Designing a nanobody against a bacterial OmpA-like domain

The target, a bacterial OmpA-like domain-containing protein, poses a problem of mixed chemistry. Its binding site spans helices, strands and loops, where hydrophobic side chains lie among charged and polar groups. A binder must displace water from this surface and offer suitable partners in return.

Target sequence: MYGIYFDTGQSVIKPESEAAMSEIAKLLKKEAGMKVNVVGHTDNVGGIDSNMKLSQARADAVVQALVGKYGIGANRLKAYGVGPLAPVASNDTEEGKAKNRRVELVKQ

Starting nanobody: QVQLVETGGGLVQPGGSLRLSCTASGFTFIIELATWYRQAPGKQRELVAVIVDAIGLRNYTDSVRGRFTISRDNTKNMVYLQMNSLKPEDTAVYYCNVNHLDSWGQGTQVTVSS

Predicted structure:
């Protein structure tokens, strides 16, 4: 449900996603037993090995922020990087690629 | 140290089927994410399929969607790729990977030829 976005080739959370990060942290603090899967994605640009690693790095960056900045227990968060194989928009346009450069949080 | 062993390749006619297996060995190892890749001669390695059971994710590159099925058996630390309706362009060495390991197996050769 929540999307956290990234620029091409980067695993740094974009400033416009800070509000989404804050809302996710509020939900996790309110629901103390909730565990989430943190799933990183890429667009289709670049090599496959690098995209697999980048998607994992994006998921890890979101986990690190939730743990370090917002105090969420690390045992509540599981990061996965799935590369470019699960697009939510067409990789034929820059607008679609931007939507695919994302991390999604999914309730366990 | 984790080791990956791919088996199940062979020579098959167009339209045929093969089932590849990937055994991951190493201590207390739980497969959380698994992938299959392939590499044809003179081409770059490409990602074929991904599975993450915990999030209900199974997905495939477009050229194999509807023909290949990735699956796994955690009780045996096994990952599978069922390949149906094989075509000459599926000819490649197939490799598995699990949990983003930096190591690779030797792969298994799939050859689709009349």
């Amino acid at each position: 449900m929540y999307g956290i976005y990234f620029d091409t080739g980067q695993s740094v959370i974009k400033p416009e996603s800070e509000a989404a990060m804050s809302e996710i942290a509020k939900l996790l603090k309110k629901e103390a037993g909730m565990k989430v899967n943190v799933v990183g994605h890429t667009d289709n640009v670049g090599g496959i090995d690098s995209n697999m690693k980048l998607s994992q790095a994006r998921a890890d960056a979101v986990v690190q922020a939730l743990v370090g900045k917002y105090g969420i227990g690390a045992n509540r968060l599981k990061a996965y990087g799935v590369g470019p194989l699960a697009p939510v928009a067409s990789n034929d346009t820059e607008e679609g690629k931007a939507k695919n450069r994302r991390v999604e949080l999914v309730k366990q | 140290q984790v080791q990956l062993v791919e088996t199940g390749g062979g020579l098959v006619q167009p339209g045929g089927s093969l089932r590849l297996s990937c055994t991951a060995s190493g201590f207390t190892f739980i497969i959380e994410l698994a992938t299959w890749y392939r590499q044809a001669p003179g081409k770059q390695r490409e990602l074929v399929a991904v599975i993450v059971d915990a999030i209900g994710l199974r997905n495939y590159t477009d050229s194999v969607r509807g023909r290949f099925t990735i699956s796994r058996d955690n009780t045996k630390n096994m990952v599978y790729l069922q390949m149906n309706s094989l075509k000459p362009e599926d000819t490649a060495v197939y490799y598995c990977n699990v949990n983003h390991l930096d190591s690779w197996g030797q792969g298994t050769q799939v050859t689709v030829s009349s």

All structures and binding effects here are computed predictions, not measurements. Residues are numbered sequentially along each chain, without an antibody numbering scheme. Each variant is made from, and compared with, the working design, meaning the best design so far.

Problem. Does L33T, in CDR1, leave the target bound more firmly than the starting nanobody does?

Solution. No, binding is predicted to be less firm. Binder Leu33 only grazes target Gly81 and Val82, yet with threonine the complex cannot be modelled reliably. Such light contacts do not explain the loss. Leucine stays.

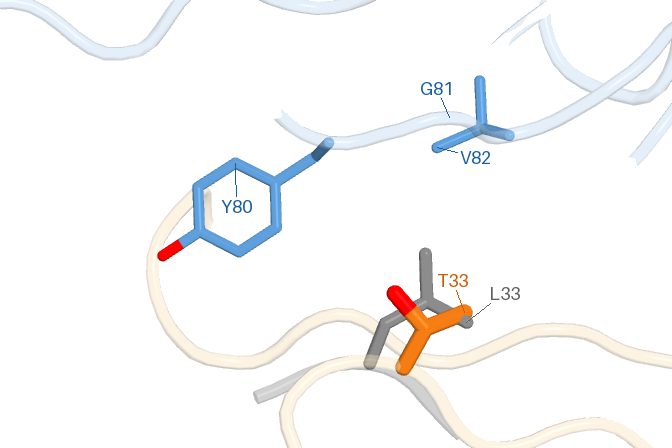
L33T near target Tyr80, Gly81 and Val82, with the old side chain gray, the new one orange and target residues blue. In every panel, a dashed line is a polar contact in that particular model; the discussion ignores those that don't recur across predictions.

Problem. Is complex formation favoured or disfavoured by N59F, in CDR2?

Solution. Favoured, according to the prediction. Binder Asn59 rests against target Leu85 and hydrogen-bonds to its backbone. Phenylalanine gives up the bond but keeps the contact, and its nonpolar ring probably suits this loop leucine better. Elsewhere, binder Ala54 meets target Tyr80, while binder Tyr37 leaves target Ile48. N59F enters the working design.

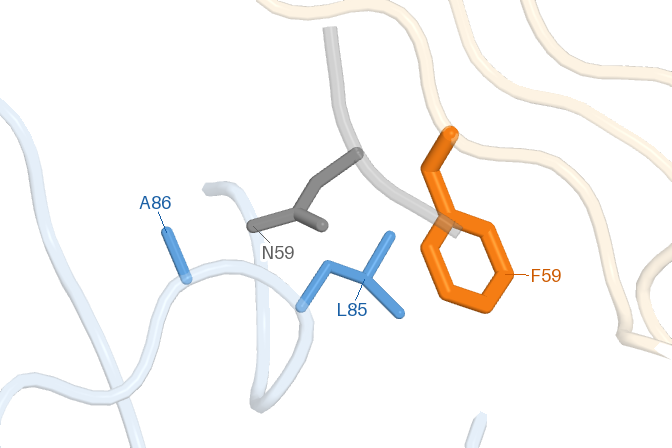
N59F beside target Leu85 and Ala86.

Problem. Can you tell whether H100E, in CDR3, damages the interface?

Solution. Yes, predicted binding suffers. Binder His100 lies against target Met52 and Gln56 and hydrogen-bonds to Gln56 and the Gly81 backbone. Glutamate keeps only the Met52 contact, and binder Leu47 parts from target Leu85. A negative charge may be costly to shield from water beside methionine. Histidine stays.

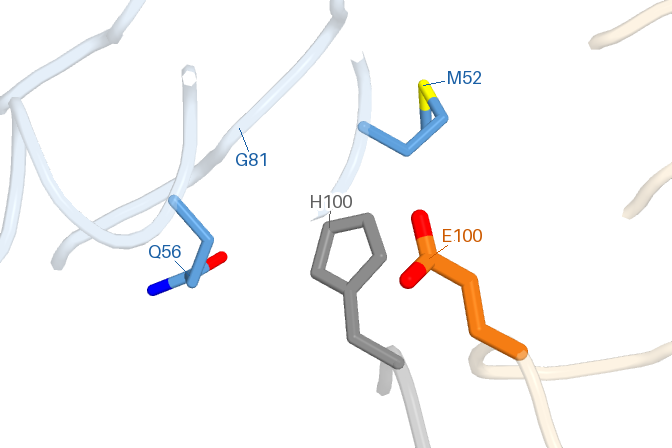
H100E with target Met52, Gln56 and Gly81.

Problem. True or false: L57R, in CDR2, would cost the nanobody some binding.

Solution. True, and the predicted loss is large. Binder Leu57 sits against Val82 in a target loop, whereas the arginine variant has no dependable placement. A long, charged side chain plausibly makes a poor neighbour for valine. Leucine is kept.

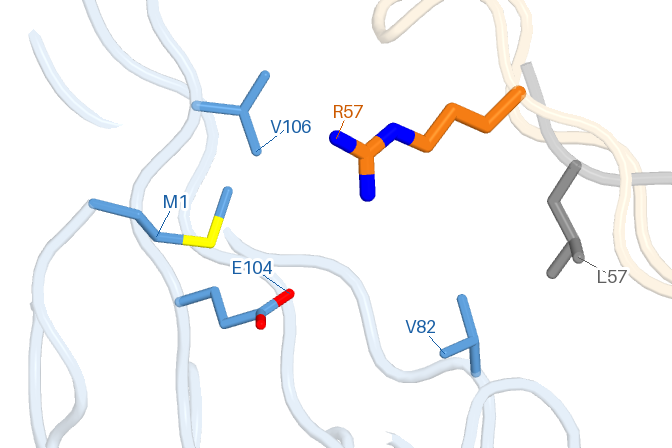
L57R with target Met1, Val82, Glu104 and Val106.

Problem. Is the target held more firmly after A54P, in CDR2?

Solution. No, the computed hold is weaker. Both alanine and proline touch target Tyr80, but only alanine makes a backbone hydrogen bond to target Asn37. Proline lacks an amide hydrogen and constrains the backbone, either of which could explain this. Binder Glu32 also shifts its packing from target Lys78 to Tyr80. Alanine stays.

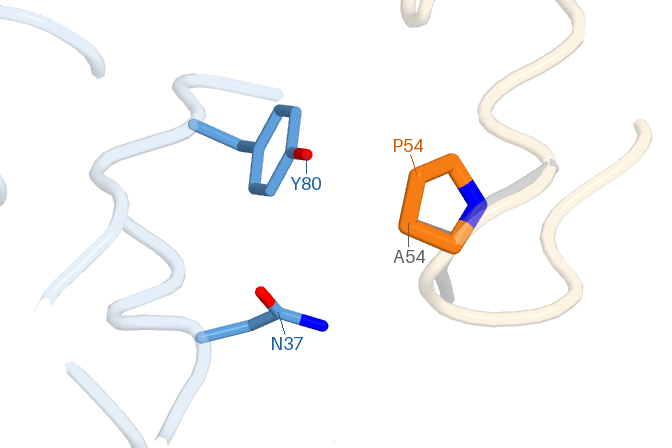
A54P beside target Asn37 and Tyr80.

Problem. Does H100M, in CDR3, favour or disfavour complex formation?

Solution. Neither; predicted binding is about the same. Methionine keeps the contact with target Met52 while losing histidine's interactions with target Gln56 and Gly81. Those hydrogen bonds therefore seem replaceable, perhaps because nonpolar packing compensates. The working design retains histidine.

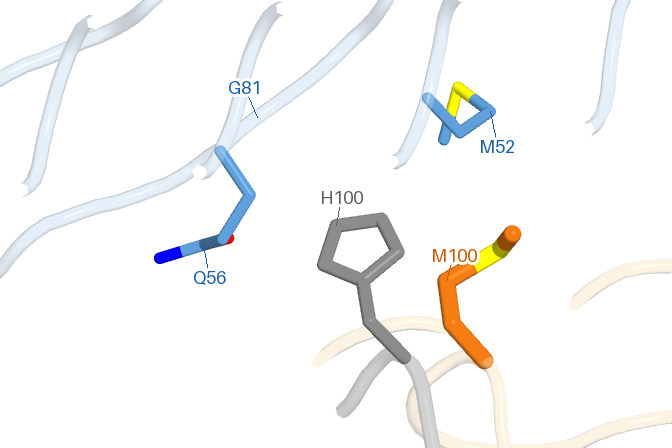
H100M with target Met52, Gln56 and Gly81.

Problem. Would you say that E32Y, in CDR1, damages the interface?

Solution. Yes, binding is expected to suffer greatly. Binder Glu32 lies along Lys78 on a target strand and forms a salt bridge with it. Neutral tyrosine cannot supply that charge pairing, a likely part of the cost, although the new complex is too uncertain to interpret. Glutamate stays.

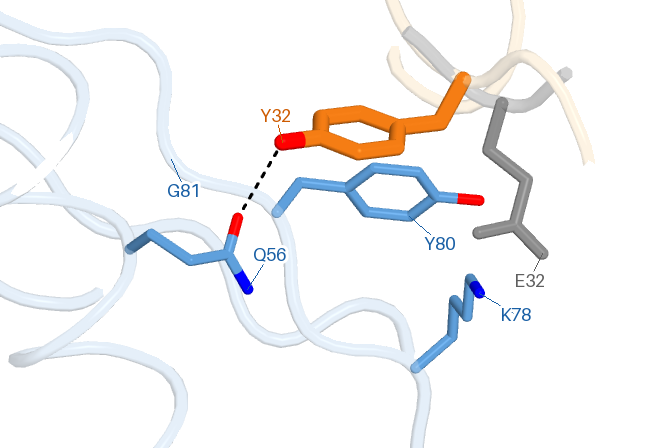
E32Y with target Gln56, Lys78, Tyr80 and Gly81.

Problem. True or false: combining V50L and A54P in CDR2 with L101T in CDR3 would cost some binding.

Solution. True, the prediction shows a loss. Binder position 50 touches target Leu85 before and after, and binder position 101 has no lasting contact either way. Binder Glu32 gains contact with target Tyr80, but proline again removes the hydrogen bond to target Asn37. Its earlier result makes A54P a suspect, though this variant cannot separate the substitutions. The combination is dropped.

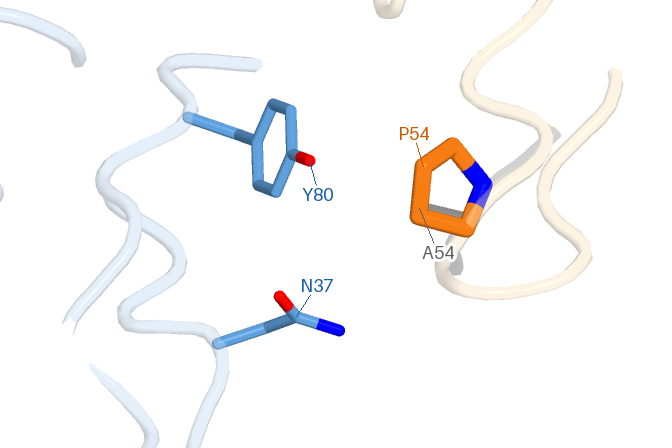
A54P in the combined variant, with target Asn37 and Tyr80.

Problem. Does E32W, in CDR1, give a firmer hold than the working design has?

Solution. No, the modelled hold is less firm. Tryptophan settles against target Tyr80, but the packing and salt bridge with target Lys78 disappear. An aromatic contact apparently does not repay the lost charge pair, so glutamate stays. The contacts leave unclear why tyrosine fares worse still.

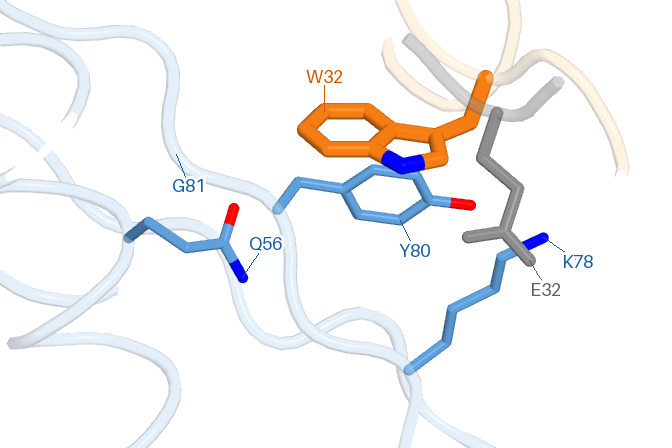
E32W with target Gln56, Lys78, Tyr80 and Gly81.

Problem. Is the complex favoured or disfavoured by I55P, in CDR2?

Solution. Disfavoured, as computed. Binder Ile55 covers Asn37, Val39 and Tyr80 on the target's strands, and proline holds none of them steadily. The nanobody shifts, separating its Ala54 from target Tyr80 and its Leu57 from target Val82. New framework contacts with target Ile48 and Met52, and a backbone hydrogen bond from binder Asp53 to target Tyr80, seem insufficient to compensate. Isoleucine stays.

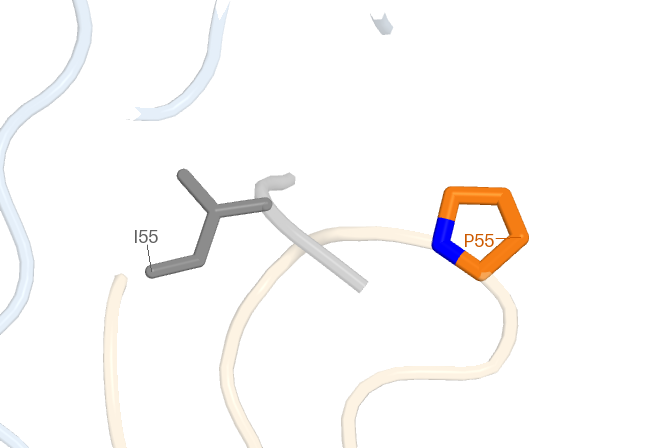
I55P, with the old binder laid onto the new pose.

Problem. Can you tell whether D102G, in CDR3, harms the interface?

Solution. Yes, binding is predicted to suffer. Binder Asp102 forms a salt bridge with Lys53 on a target helix. Glycine has no side chain to continue it and may also loosen the loop. Binder Glu32 loses its packing against target Lys78 as well. Aspartate is kept.

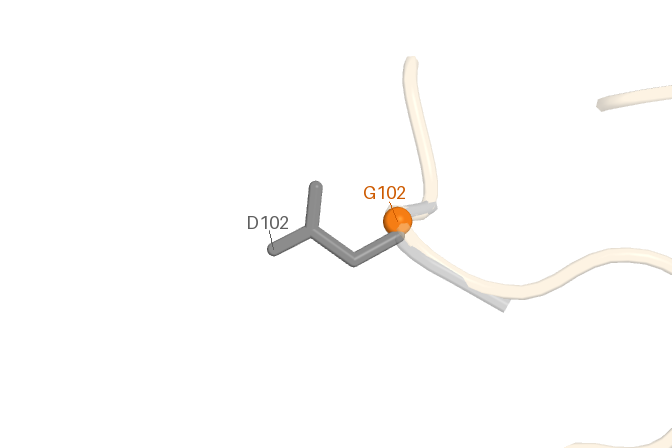
D102G, with the old binder superimposed on the new pose.

Problem. True or false: H100S, in CDR3, would sacrifice some binding.

Solution. True, computed binding weakens. Serine makes no persistent contact, losing even target Met52, which histidine and methionine both reach. Taken with glutamate's result, this suggests that the position needs reach without a negative charge. Histidine stays.

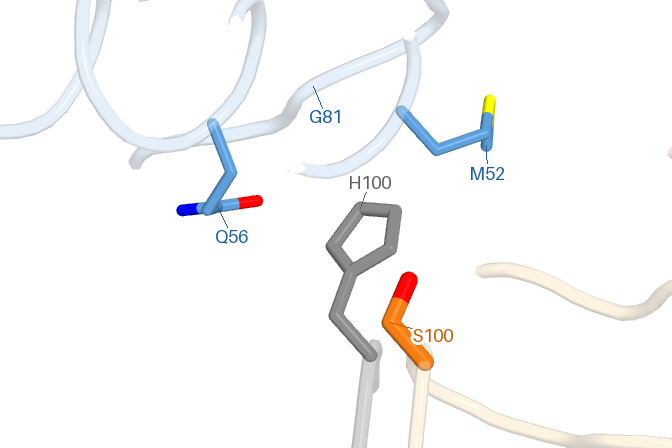
H100S with target Met52, Gln56 and Gly81.

Problem. Do D53S, A54P and F59N, together in CDR2, leave the target bound more firmly?

Solution. No, less firmly in the prediction. Binder position 53 has no stable contact either way, proline forfeits the bond to target Asn37, and the restored binder Asn59 only brushes target Leu85 and Ala86. The framework gains contacts with target Ile48 and Met52, but binder Glu32 and Ile55 lose their packing against target Lys78 and Tyr80, respectively. Both the proline and the removal of phenylalanine plausibly contribute. None of these changes is kept.

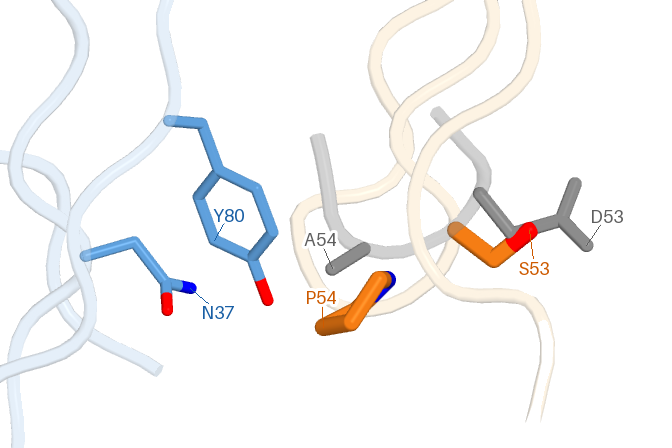
A54P and D53S with target Asn37 and Tyr80.

Problem. Is complex formation favoured or disfavoured by V50L alone, in CDR2?

Solution. Favoured, in the modelled complex. Like valine, leucine touches target Leu85, and its extra carbon may fill the space better. Binder Tyr37 also regains target Ile48. The earlier combination containing V50L was thus probably held back by its other substitutions. V50L joins the working design.

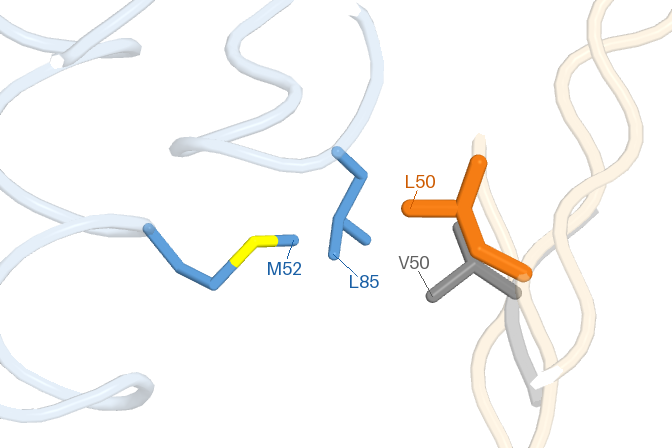
V50L beside target Met52 and Leu85.

Problem. Would you expect L57S, in CDR2, to damage the interface?

Solution. Yes, predicted binding suffers severely. Binder Leu57 now contacts target Val82 and Ala86, and serine holds neither. Binder Ile55 also loses target Val39 and Tyr80, and binder His100 its hydrogen bond to target Gln56. Binder Leu50 and Phe59 pick up target Val82, and binder Leu47 reaches target Met52, without rescuing the variant. As with arginine, a polar side chain seems unsuited here, and leucine stays.

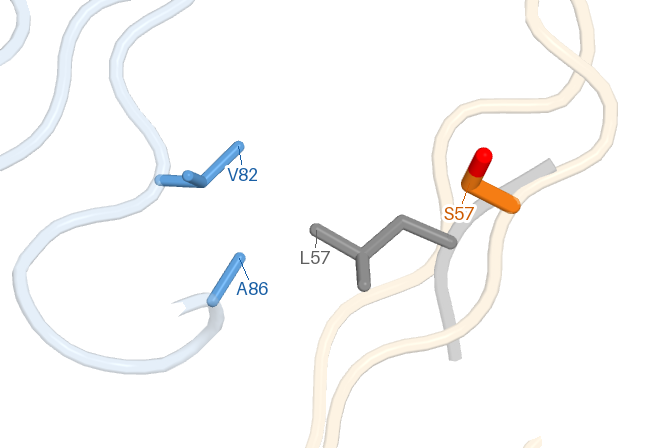
L57S beside target Val82 and Ala86.

Problem. True or false: F29S in CDR1, with L50M and L57F in CDR2, would cost some binding.

Solution. False; the nanobody is predicted to gain binding. Binder Met50 keeps target Leu85 and adds Met52 and Val82, while binder Phe57 keeps target Val82 and exchanges Ala86 for Leu85. Binder Leu47 gains target Met52, although binder His100 loses its hydrogen bond to target Gln56. Binder position 29 has no lasting contact in either form. A flexible methionine and a broad ring may cover the hydrophobic patch more fully, but no single substitution can take the credit. All three are carried forward.

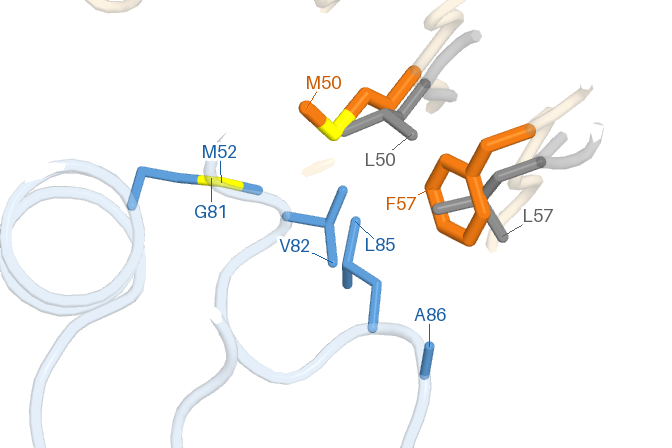
L50M and L57F with target Met52, Gly81, Val82, Leu85 and Ala86.

Problem. Is the target bound more firmly with L33F in CDR1, I55T in CDR2 and D102E in CDR3?

Solution. No, predicted binding is far weaker. In the working design, binder Leu33 touches target Tyr80, binder Ile55 covers target Asn37, Val39 and Tyr80, and binder Asp102 pairs with target Lys53. The variant yields no trustworthy arrangement, so added bulk, added polarity and a longer acid all remain possible causes. It is set aside.

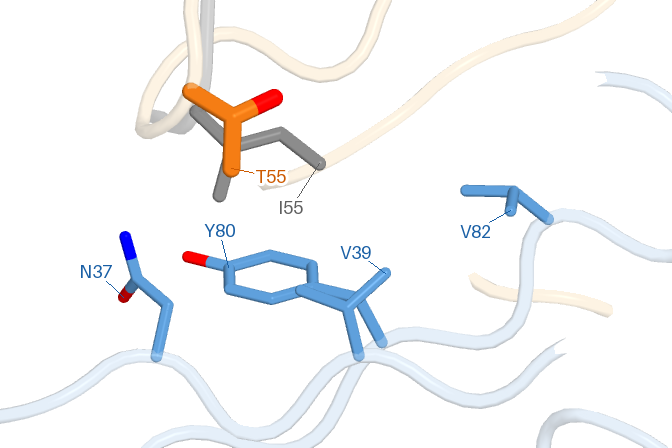
I55T with target Asn37, Val39, Tyr80 and Val82.

The best design overall carries F29S, V50M, L57F and N59F relative to the starting nanobody, and is predicted to bind far better, with a confidently modelled interface.

Final sequence: QVQLVETGGGLVQPGGSLRLSCTASGFTSIIELATWYRQAPGKQRELVAMIVDAIGFRFYTDSVRGRFTISRDNTKNMVYLQMNSLKPEDTAVYYCNVNHLDSWGQGTQVTVSS

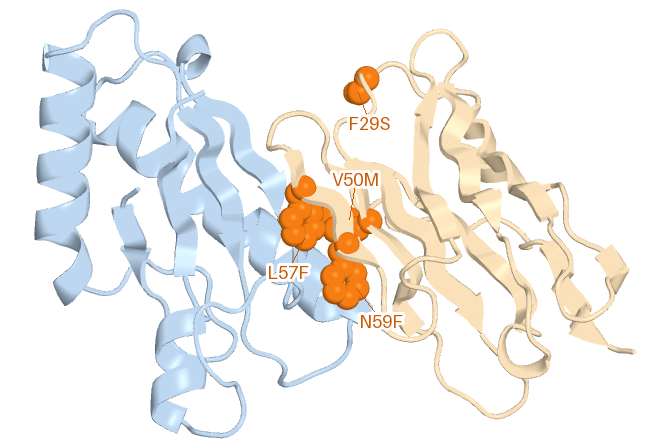
The final complex, with the target pale blue, the binder pale orange and side chains that differ from the start as orange spheres.

For this target, the predictions favour generous nonpolar coverage of its Met52, Val82 and Leu85, supplied by binder Met50, Phe57 and Phe59 with framework Leu47. On the strands, they favour binder Ile55 against target Asn37, Val39 and Tyr80, with binder Leu33, Val52 and Ala54 also gathered around that tyrosine. Binder position 100 appears to need a side chain such as histidine or methionine that reaches target Met52 without a negative charge.

The predictions also favour keeping binder Glu32 and Asp102 opposite target Lys78 and Lys53. Framework Tyr37 and Arg45 meet target Ile48 and Asp49, though no variant tests them. The binder changes they disfavour are arginine or serine at 57, aromatic rings at 32, threonine at 33, proline at 54 or 55, glutamate or serine at 100, and glycine at 102.